The target is a proteinase inhibitor from sweet flag, Acorus calamus, or possibly one domain of it. Its binding site spans several strands, the loops around them and one side of a helix.

Target sequence: MVDCGGKLEWPELVGVKVDVATLIIERENPHVKAAWIPCGRFRFPECCCNRVYLEFSADSTVCKIPRVG

Starting design, a 92-residue minibinder: SAEEEIEKIINRFEKGINKAKSLDERMKIYTKIFEEIMKVVEKNGVSAEEVERILDKFVKRMEKKGSKMAAEILEKLKNGIVFQVEALEAAS

Folding the sequences together gives this model.
Amino acid sequence: MVDCGGKLEWPELVGVKVDVATLIIERENPHVKAAWIPCGRFRFPECCCNRVYLEFSADSTVCKIPRVG
Amino acid sequence: SAEEEIEKIINRFEKGINKAKSLDERMKIYTKIFEEIMKVVEKNGVSAEEVERILDKFVKRMEKKGSKMAAEILEKLKNGIVFQVEALEAAS
């Protein structure tokens, strides 16, 4: 869908602490900014090449595969 | 006003992050703050543009005060809140 250059999804980050996941994502794709939202609240159309959702749970871990858009 | 309500939430957010002893404590605060700001936005009918303006103002205020960690966290939460409001507007 979105071909924005670089890595576009991070399945390996599910279960990783959200702050660590943010650092990894921004290092691996310097064109994106993290957007933190609580788990299970939203479904999104892919919008933008410069944004990655990090869905986080109460124990600070990522609960869904982070993807560009 | 919506902005005053958000300011009270932001002030509590900043103090709570500074007192938190672990990431887990901080993340519980982040979840609460996200939901509280969303309630204010929904109650007052705040547009995605307006909520971004308000939250950007508080992010910059925290940066000027030297609260860099709190400002970075609010930036990430702001991005999530704005995107959610945009999605709701597009769905209506």

The binder's second and fourth helices lie across a hydrophobic patch that includes target Trp36 and Phe56, bordered by charged target residues such as Lys17, Glu26, Arg41 and Arg51. All structures and binding outcomes here are computed, not measured. Every substitution is made in the binder, and each design is built on and compared with the reference, the best design so far.

## Design 1: positions 30 and 76

Are Tyr30 to Asp and Lys76 to Val predicted to weaken or strengthen the binder's grip?

Prediction: They weaken it greatly, and the model cannot place the binder reliably. Tyr30 has no steady target contact to lose, but Lys76 forms a salt bridge with target Glu26, rests against target Ala34 and Trp36, and shares a backbone hydrogen bond with that tryptophan. Valine cannot make the salt bridge, though the new aspartate may also be responsible.

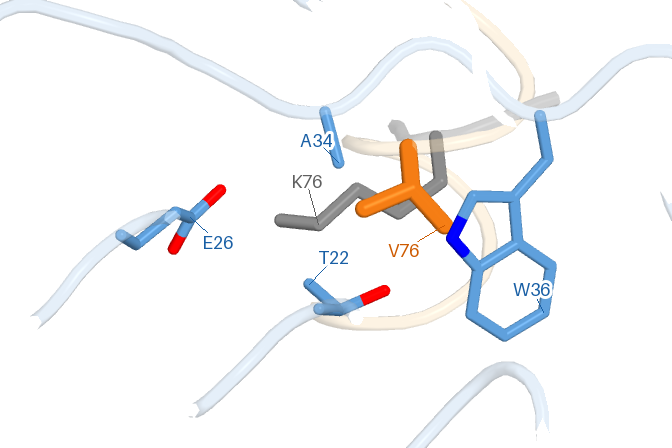
Lys76 to Val near target Glu26 and Trp36, with the old side chain gray, the new one orange and target residues blue. In every panel, a dashed line is a polar contact in that particular model; the discussion ignores those that don't recur across predictions.

## Design 2: positions 76 and 79

Which way should Lys76 to Phe and Asn79 to Asp shift predicted affinity?

Prediction: Downward. Phe76 lies against target Thr22, Ala34 and Trp36, but without lysine's salt bridge or backbone bond. Asp79 trades a hydrogen bond to the backbone of target Ala34 for a salt bridge with target Lys33. The new contacts apparently fail to repay the old.

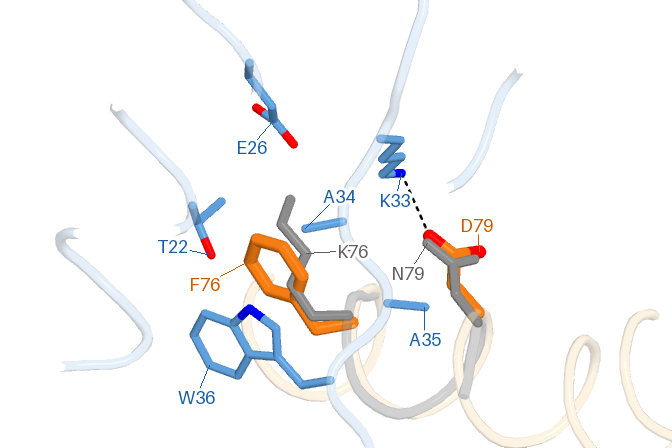
Lys76 to Phe and Asn79 to Asp beside target Glu26, Lys33, Ala34 and Trp36.

## Design 3: position 31

In what direction, if any, would Thr31 to Arg move modelled binding?

Prediction: Down. Threonine only grazes target Pro38 and Phe56. Arginine leans on the proline, while binder Gln84 loses contact with target Phe42. A long, charged side chain may fit poorly beside this nonpolar surface.

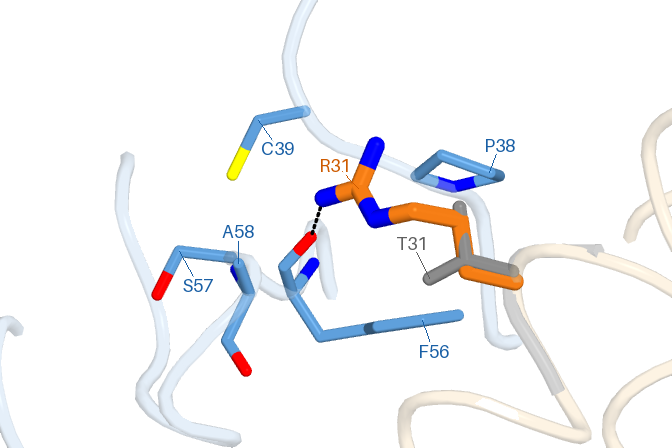
Thr31 to Arg near target Pro38 and Phe56.

## Design 4: position 30

True or false: the Tyr30 to Phe variant is predicted to bind less tightly than the reference.

Prediction: False; it binds more tightly. Where tyrosine has no steady contact, phenylalanine nestles against target Trp36 and Phe56, although binder Leu77 lets go of the latter. Removing the hydroxyl probably lets the ring settle into the patch without burying a polar group. This becomes the reference.

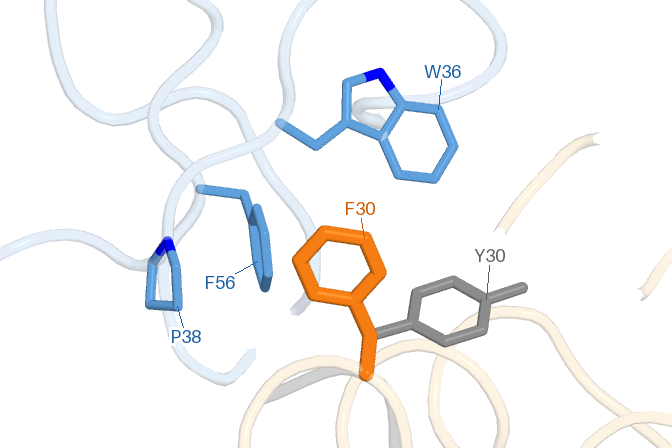
Tyr30 to Phe beside target Trp36 and Phe56.

## Design 5: positions 35 and 75

Do Glu35 to Asp and Glu75 to Tyr loosen or tighten the modelled grip?

Prediction: They loosen it. The shorter Asp35 keeps the salt bridge with target Arg41, and Tyr75 reaches target Lys33, where glutamate had no lasting partner. These contacts do not explain the drop.

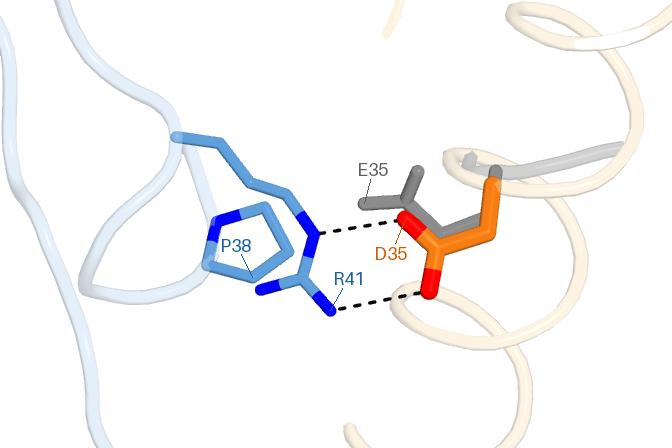
Glu35 to Asp near target Pro38 and Arg41.

## Design 6: positions 34, 42 and 80

Where would you expect Phe34 to Asp, Glu42 to Ala and Gly80 to Lys to send affinity?

Prediction: Far downward, with no trustworthy model of the complex. In the reference, Phe34 covers target Ile37, Pro38 and Arg41, Gly80 skims the target strand from Ala35 to Ile37, and Glu42 has no steady contact. Lost hydrophobic cover and crowding by lysine are both plausible causes.

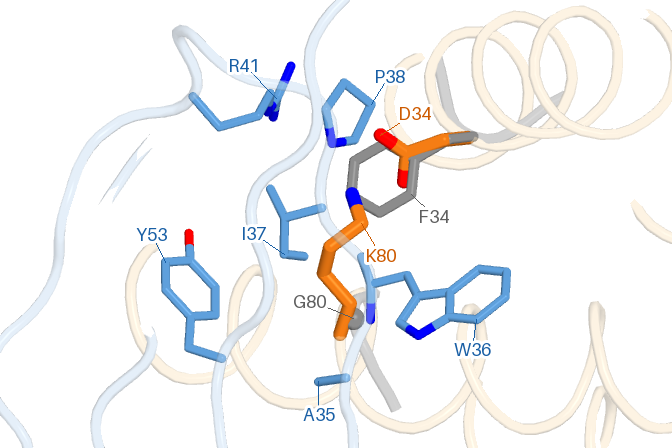
Gly80 to Lys and Phe34 to Asp, laid onto the earlier design's pose near target Trp36, Ile37 and Pro38.

## Design 7: positions 24, 79 and 80

How, if at all, would Asp24 to Glu, Asn79 to His and Gly80 to Asp move predicted binding?

Prediction: Sharply down. Glu24 keeps the salt bridge with target Lys17 but not the hydrogen bond to target Ser60, and His79 disengages. Asp80 bonds to the backbone of target Trp36, while binder Lys76 loses its own bond there and its salt bridge. The helix may be shifting against the strand.

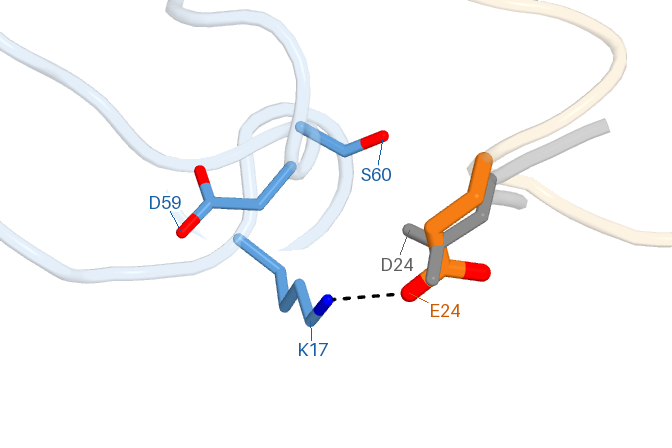
Asp24 to Glu beside target Lys17, Asp59 and Ser60.

## Design 8: position 75

True or false: Glu75 to Tyr alone is predicted to bind less tightly than the reference.

Prediction: True. Tyrosine gains a hydrogen bond to target Lys33, but neighbouring binder Lys76 loses its salt bridge with target Glu26, perhaps a poor exchange. The tyrosine could also account for design 5, although that bridge survives there.

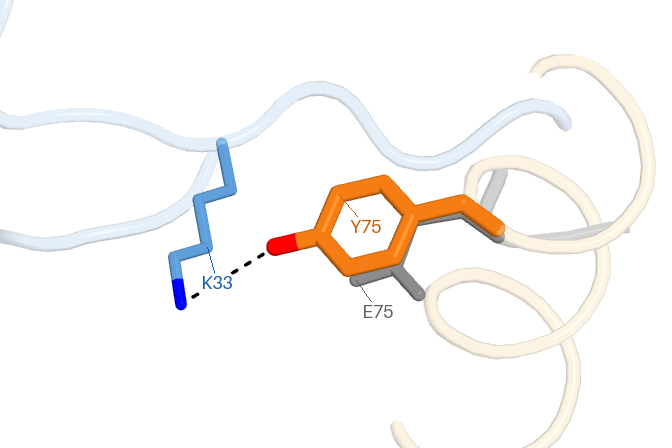
Glu75 to Tyr beside target Lys33.

## Design 9: positions 27, 30 and 34

Would Met27 to Leu, Phe30 to Leu and Phe34 to Met weaken or strengthen the computed grip?

Prediction: They weaken it considerably. On the target, Leu27 no longer reaches Val18, Leu30 loses Phe56, and Met34 keeps Ile37 and Pro38 but not Arg41. All remain hydrophobic, which suggests that shape and reach matter too.

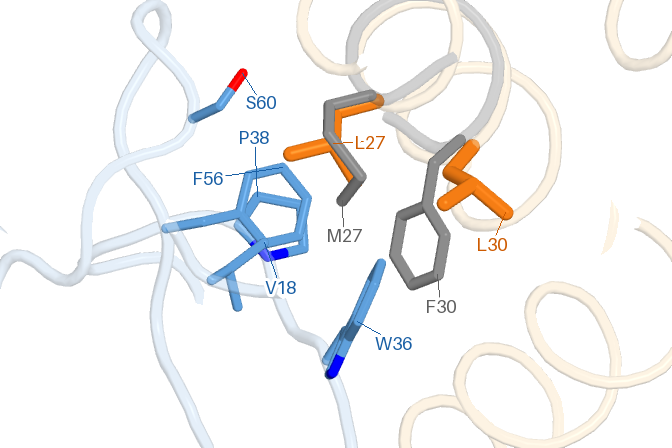
Met27 to Leu and Phe30 to Leu against target Val18, Trp36 and Phe56.

## Design 10: positions 80 and 88

Which way should Gly80 to Ala and Leu88 to Ala push predicted affinity?

Prediction: Steeply downward. The new methyl at 80 meets target Ile37, while binder Lys76 and Asn79 lose their hydrogen bonds to the target backbone. Position 88 has no steady contact either way. The methyl may nudge the helix off the strand here, but the pair leaves that uncertain.

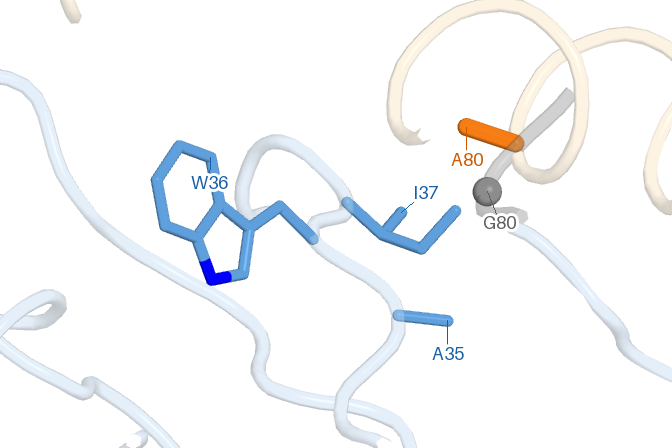
Gly80 to Ala facing target Ala35, Trp36 and Ile37.

## Design 11: positions 44, 83 and 88

In what direction, if any, would Asn44 to His, Phe83 to Trp and Leu88 to Ala move modelled binding?

Prediction: Up. In the reference, Phe83 touches only target Tyr53, whereas tryptophan's larger ring also spreads over target Lys33, Ala34, Ala35 and Arg51. Positions 44 and 88 stay clear of the target, making Trp83 a likely but unproven contributor. All three carry into the new reference.

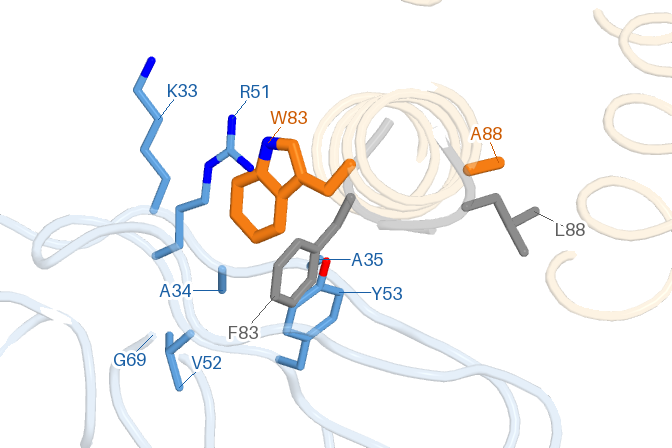
Phe83 to Trp and Leu88 to Ala, with target Lys33, Ala35, Arg51 and Tyr53.

## Design 12: positions 34 and 80

True or false: the variant with Phe34 to His and Gly80 to Ala is predicted to bind less tightly than the reference.

Prediction: False; binding is roughly equal, and the reference stays. His34 leaves target Ile37 and Pro38 for target Phe42. Ala80 again meets Ile37 and binder Lys76 again loses its backbone bond, but this time binder Asn79 holds on. Alanine seems tolerable in some settings.

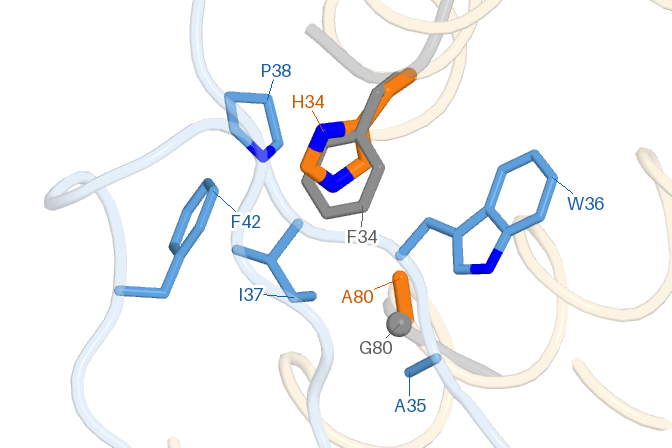
Gly80 to Ala and Phe34 to His near target Ile37, Pro38 and Phe42.

## Design 13: position 79

Is Asn79 to Leu expected to weaken or strengthen the grip?

Prediction: It weakens it. Leucine rests against target Lys33 and Ala35 but cannot replace asparagine's hydrogen bond to the backbone of target Ala34. Binder Lys76 picks up a bond there, yet both it and binder Trp83 lose their packing against that alanine. Asparagine's small amide appears better suited to this strand.

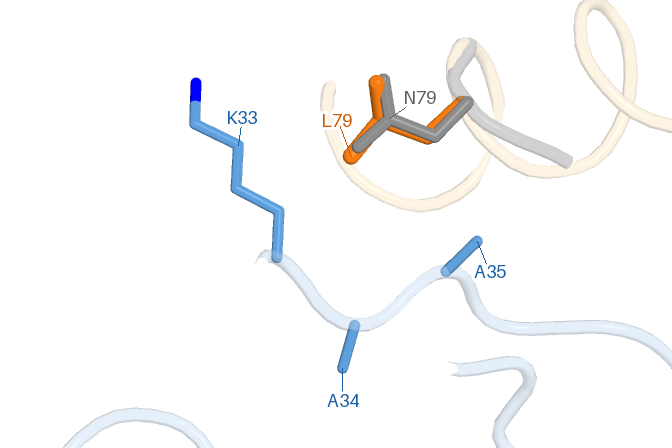
Asn79 to Leu beside target Lys33, Ala34 and Ala35.

## Design 14: positions 76 and 83

Where do Lys76 to Met and Trp83 to Met take predicted affinity?

Prediction: A long way down. Met76 preserves lysine's packing and backbone bond but has no charge to offer target Glu26. Met83 keeps target Arg51 and Tyr53 while uncovering target Lys33 through Ala35. Either loss could matter.

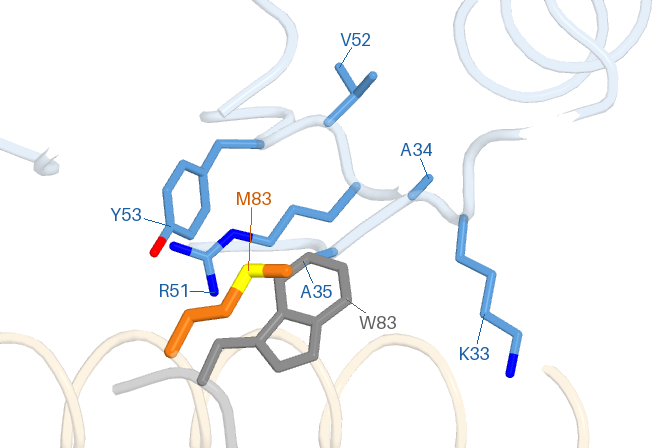
Trp83 to Met near target Lys33, Ala35, Arg51 and Tyr53.

## Design 15: positions 27 and 84

How, if at all, would Met27 to Val and Gln84 to Phe move computed binding?

Prediction: Sharply down. The short valine falls away from target Val18 and Trp36. Phe84 gives up glutamine's hydrogen bond to the backbone of target Arg43 and only brushes that loop. Binder Lys76 and Asn79 also lose their bonds to the target backbone, suggesting a wider disturbance.

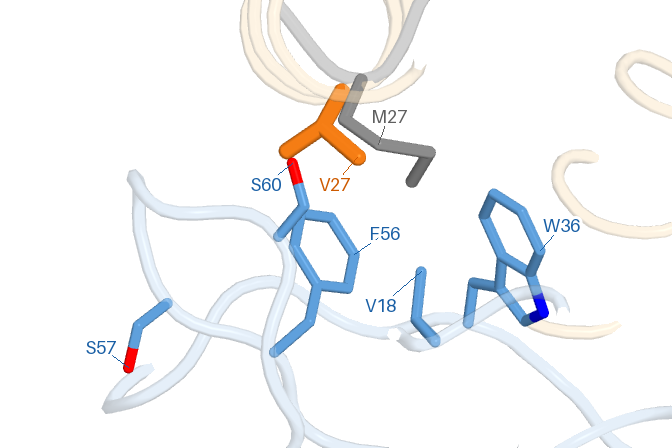
Met27 to Val among target Val18, Trp36, Phe56 and Ser60.

## Design 16: positions 34 and 35

True or false: the variant with Phe34 to Met and Glu35 to Tyr is predicted to bind less tightly than the reference.

Prediction: False; it binds more tightly. Met34 maintains contact with target Ile37 and Pro38. Tyr35 replaces the salt bridge to target Arg41 with a hydrogen bond and lies against target Phe42, which binder Met38 now touches too. Binder Gln84 gains a hydrogen bond to target Tyr53. Better coverage of the loop may explain the gain, and the pair becomes part of the reference.

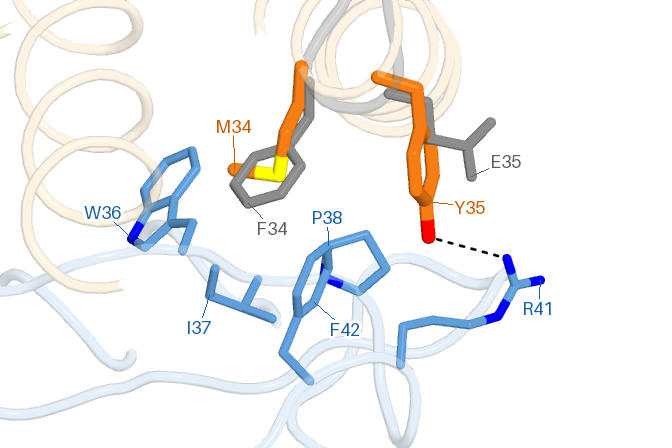
Phe34 to Met and Glu35 to Tyr beside target Ile37, Pro38, Arg41 and Phe42.

## Design 17: positions 23 and 27

Do Leu23 to Asn and Met27 to Val loosen or tighten the predicted grip?

Prediction: They loosen it greatly. Asn23 exchanges leucine's packing against target Lys17, Asp19 and Ser60 for a hydrogen bond to Asp19, and binder Asp24 loses its bond to Ser60. Val27 again misses target Val18, hinting that methionine's length is useful.

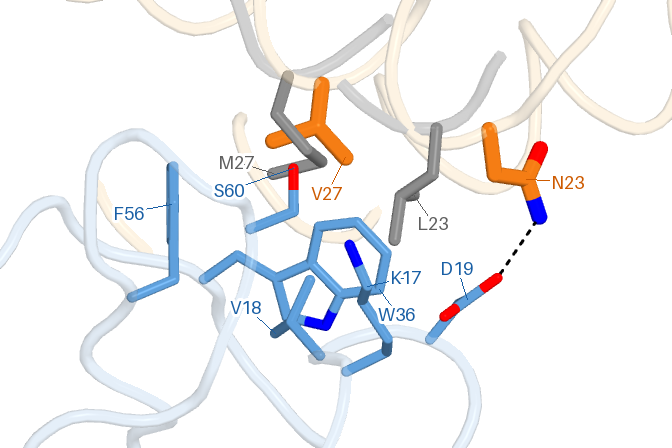
Met27 to Val and Leu23 to Asn near target Val18, Asp19 and Ser60.

## Design 18: positions 76 and 80

Which way would you expect Lys76 to Phe and Gly80 to Ile to shift affinity?

Prediction: Far downward, and the model finds no convincing placement. Phenylalanine removes the charge that pairs with target Glu26, while branched isoleucine probably crowds target Ala35 and Ile37, which glycine just skims.

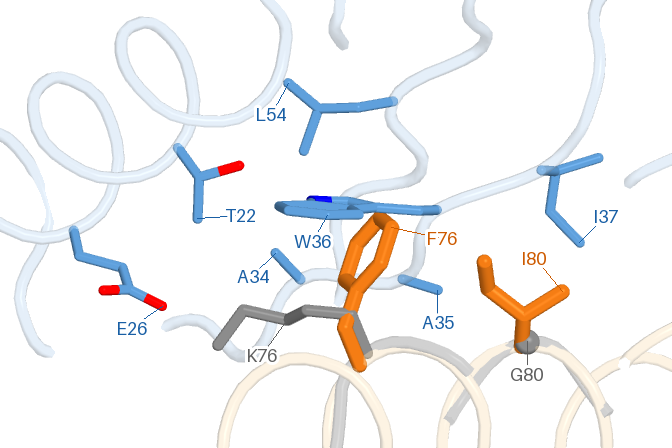
Lys76 to Phe and Gly80 to Ile, laid onto the earlier design's pose near target Glu26, Trp36 and Ile37.

## Design 19: positions 24, 39 and 76

In what direction, if any, would Asp24 to Asn, Lys39 to Glu and Lys76 to Gln move modelled binding?

Prediction: Steeply down. Asn24 and Gln76 make hydrogen bonds to target Ser60 and Trp36, respectively, but the salt bridges with target Lys17 and Glu26 are gone. Binder Asn79 also loses its bond to the target backbone, and position 39 has no steady contact before or after. Neutral amides seem poor stand-ins for these charges.

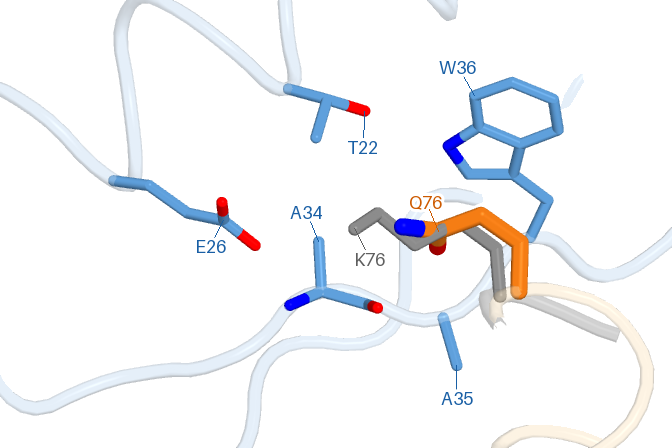
Lys76 to Gln beside target Glu26, Ala34 and Trp36.

## What this target wants

The best overall is design 16, predicted to bind far better than the start and modelled with a confident interface. It carries Tyr30 to Phe, Phe34 to Met, Glu35 to Tyr, Asn44 to His, Phe83 to Trp and Leu88 to Ala.

Final sequence: SAEEEIEKIINRFEKGINKAKSLDERMKIFTKIMYEIMKVVEKHGVSAEEVERILDKFVKRMEKKGSKMAAEILEKLKNGIVWQVEAAEAAS

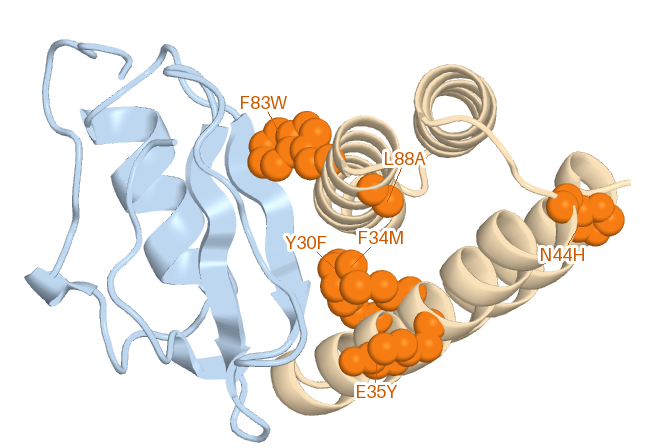
The final complex, with the target pale blue, the binder pale orange and side chains that differ from the start as orange spheres.

On the binder's second helix, the predictions favor Phe30 against target Trp36 and Phe56, the only gain traced to a single substitution. Beside it, they favor a long Met27 that reaches target Val18, a nonpolar Leu23, and a negative Asp24 facing target Lys17. Met34 and Tyr35 together suit the target stretch from Ile37 to Phe42.

On the fourth helix, they favor a positive Lys76 for target Glu26, hydrogen bonds from Asn79 and Gln84 to the target backbone, and a broad Trp83 ring over target Ala35 and Tyr53. Position 80 does best as glycine, with alanine tolerated in one setting.

The predictions argue against arginine at binder position 31, tyrosine at 75 and leucine at 79, each tested alone. Less directly, since these come with other substitutions, they discourage shortening Met27, neutralizing Asp24 or Lys76, and adding bulk at 80. A new contact alone is no guarantee: many designs gain one and still fall in predicted affinity.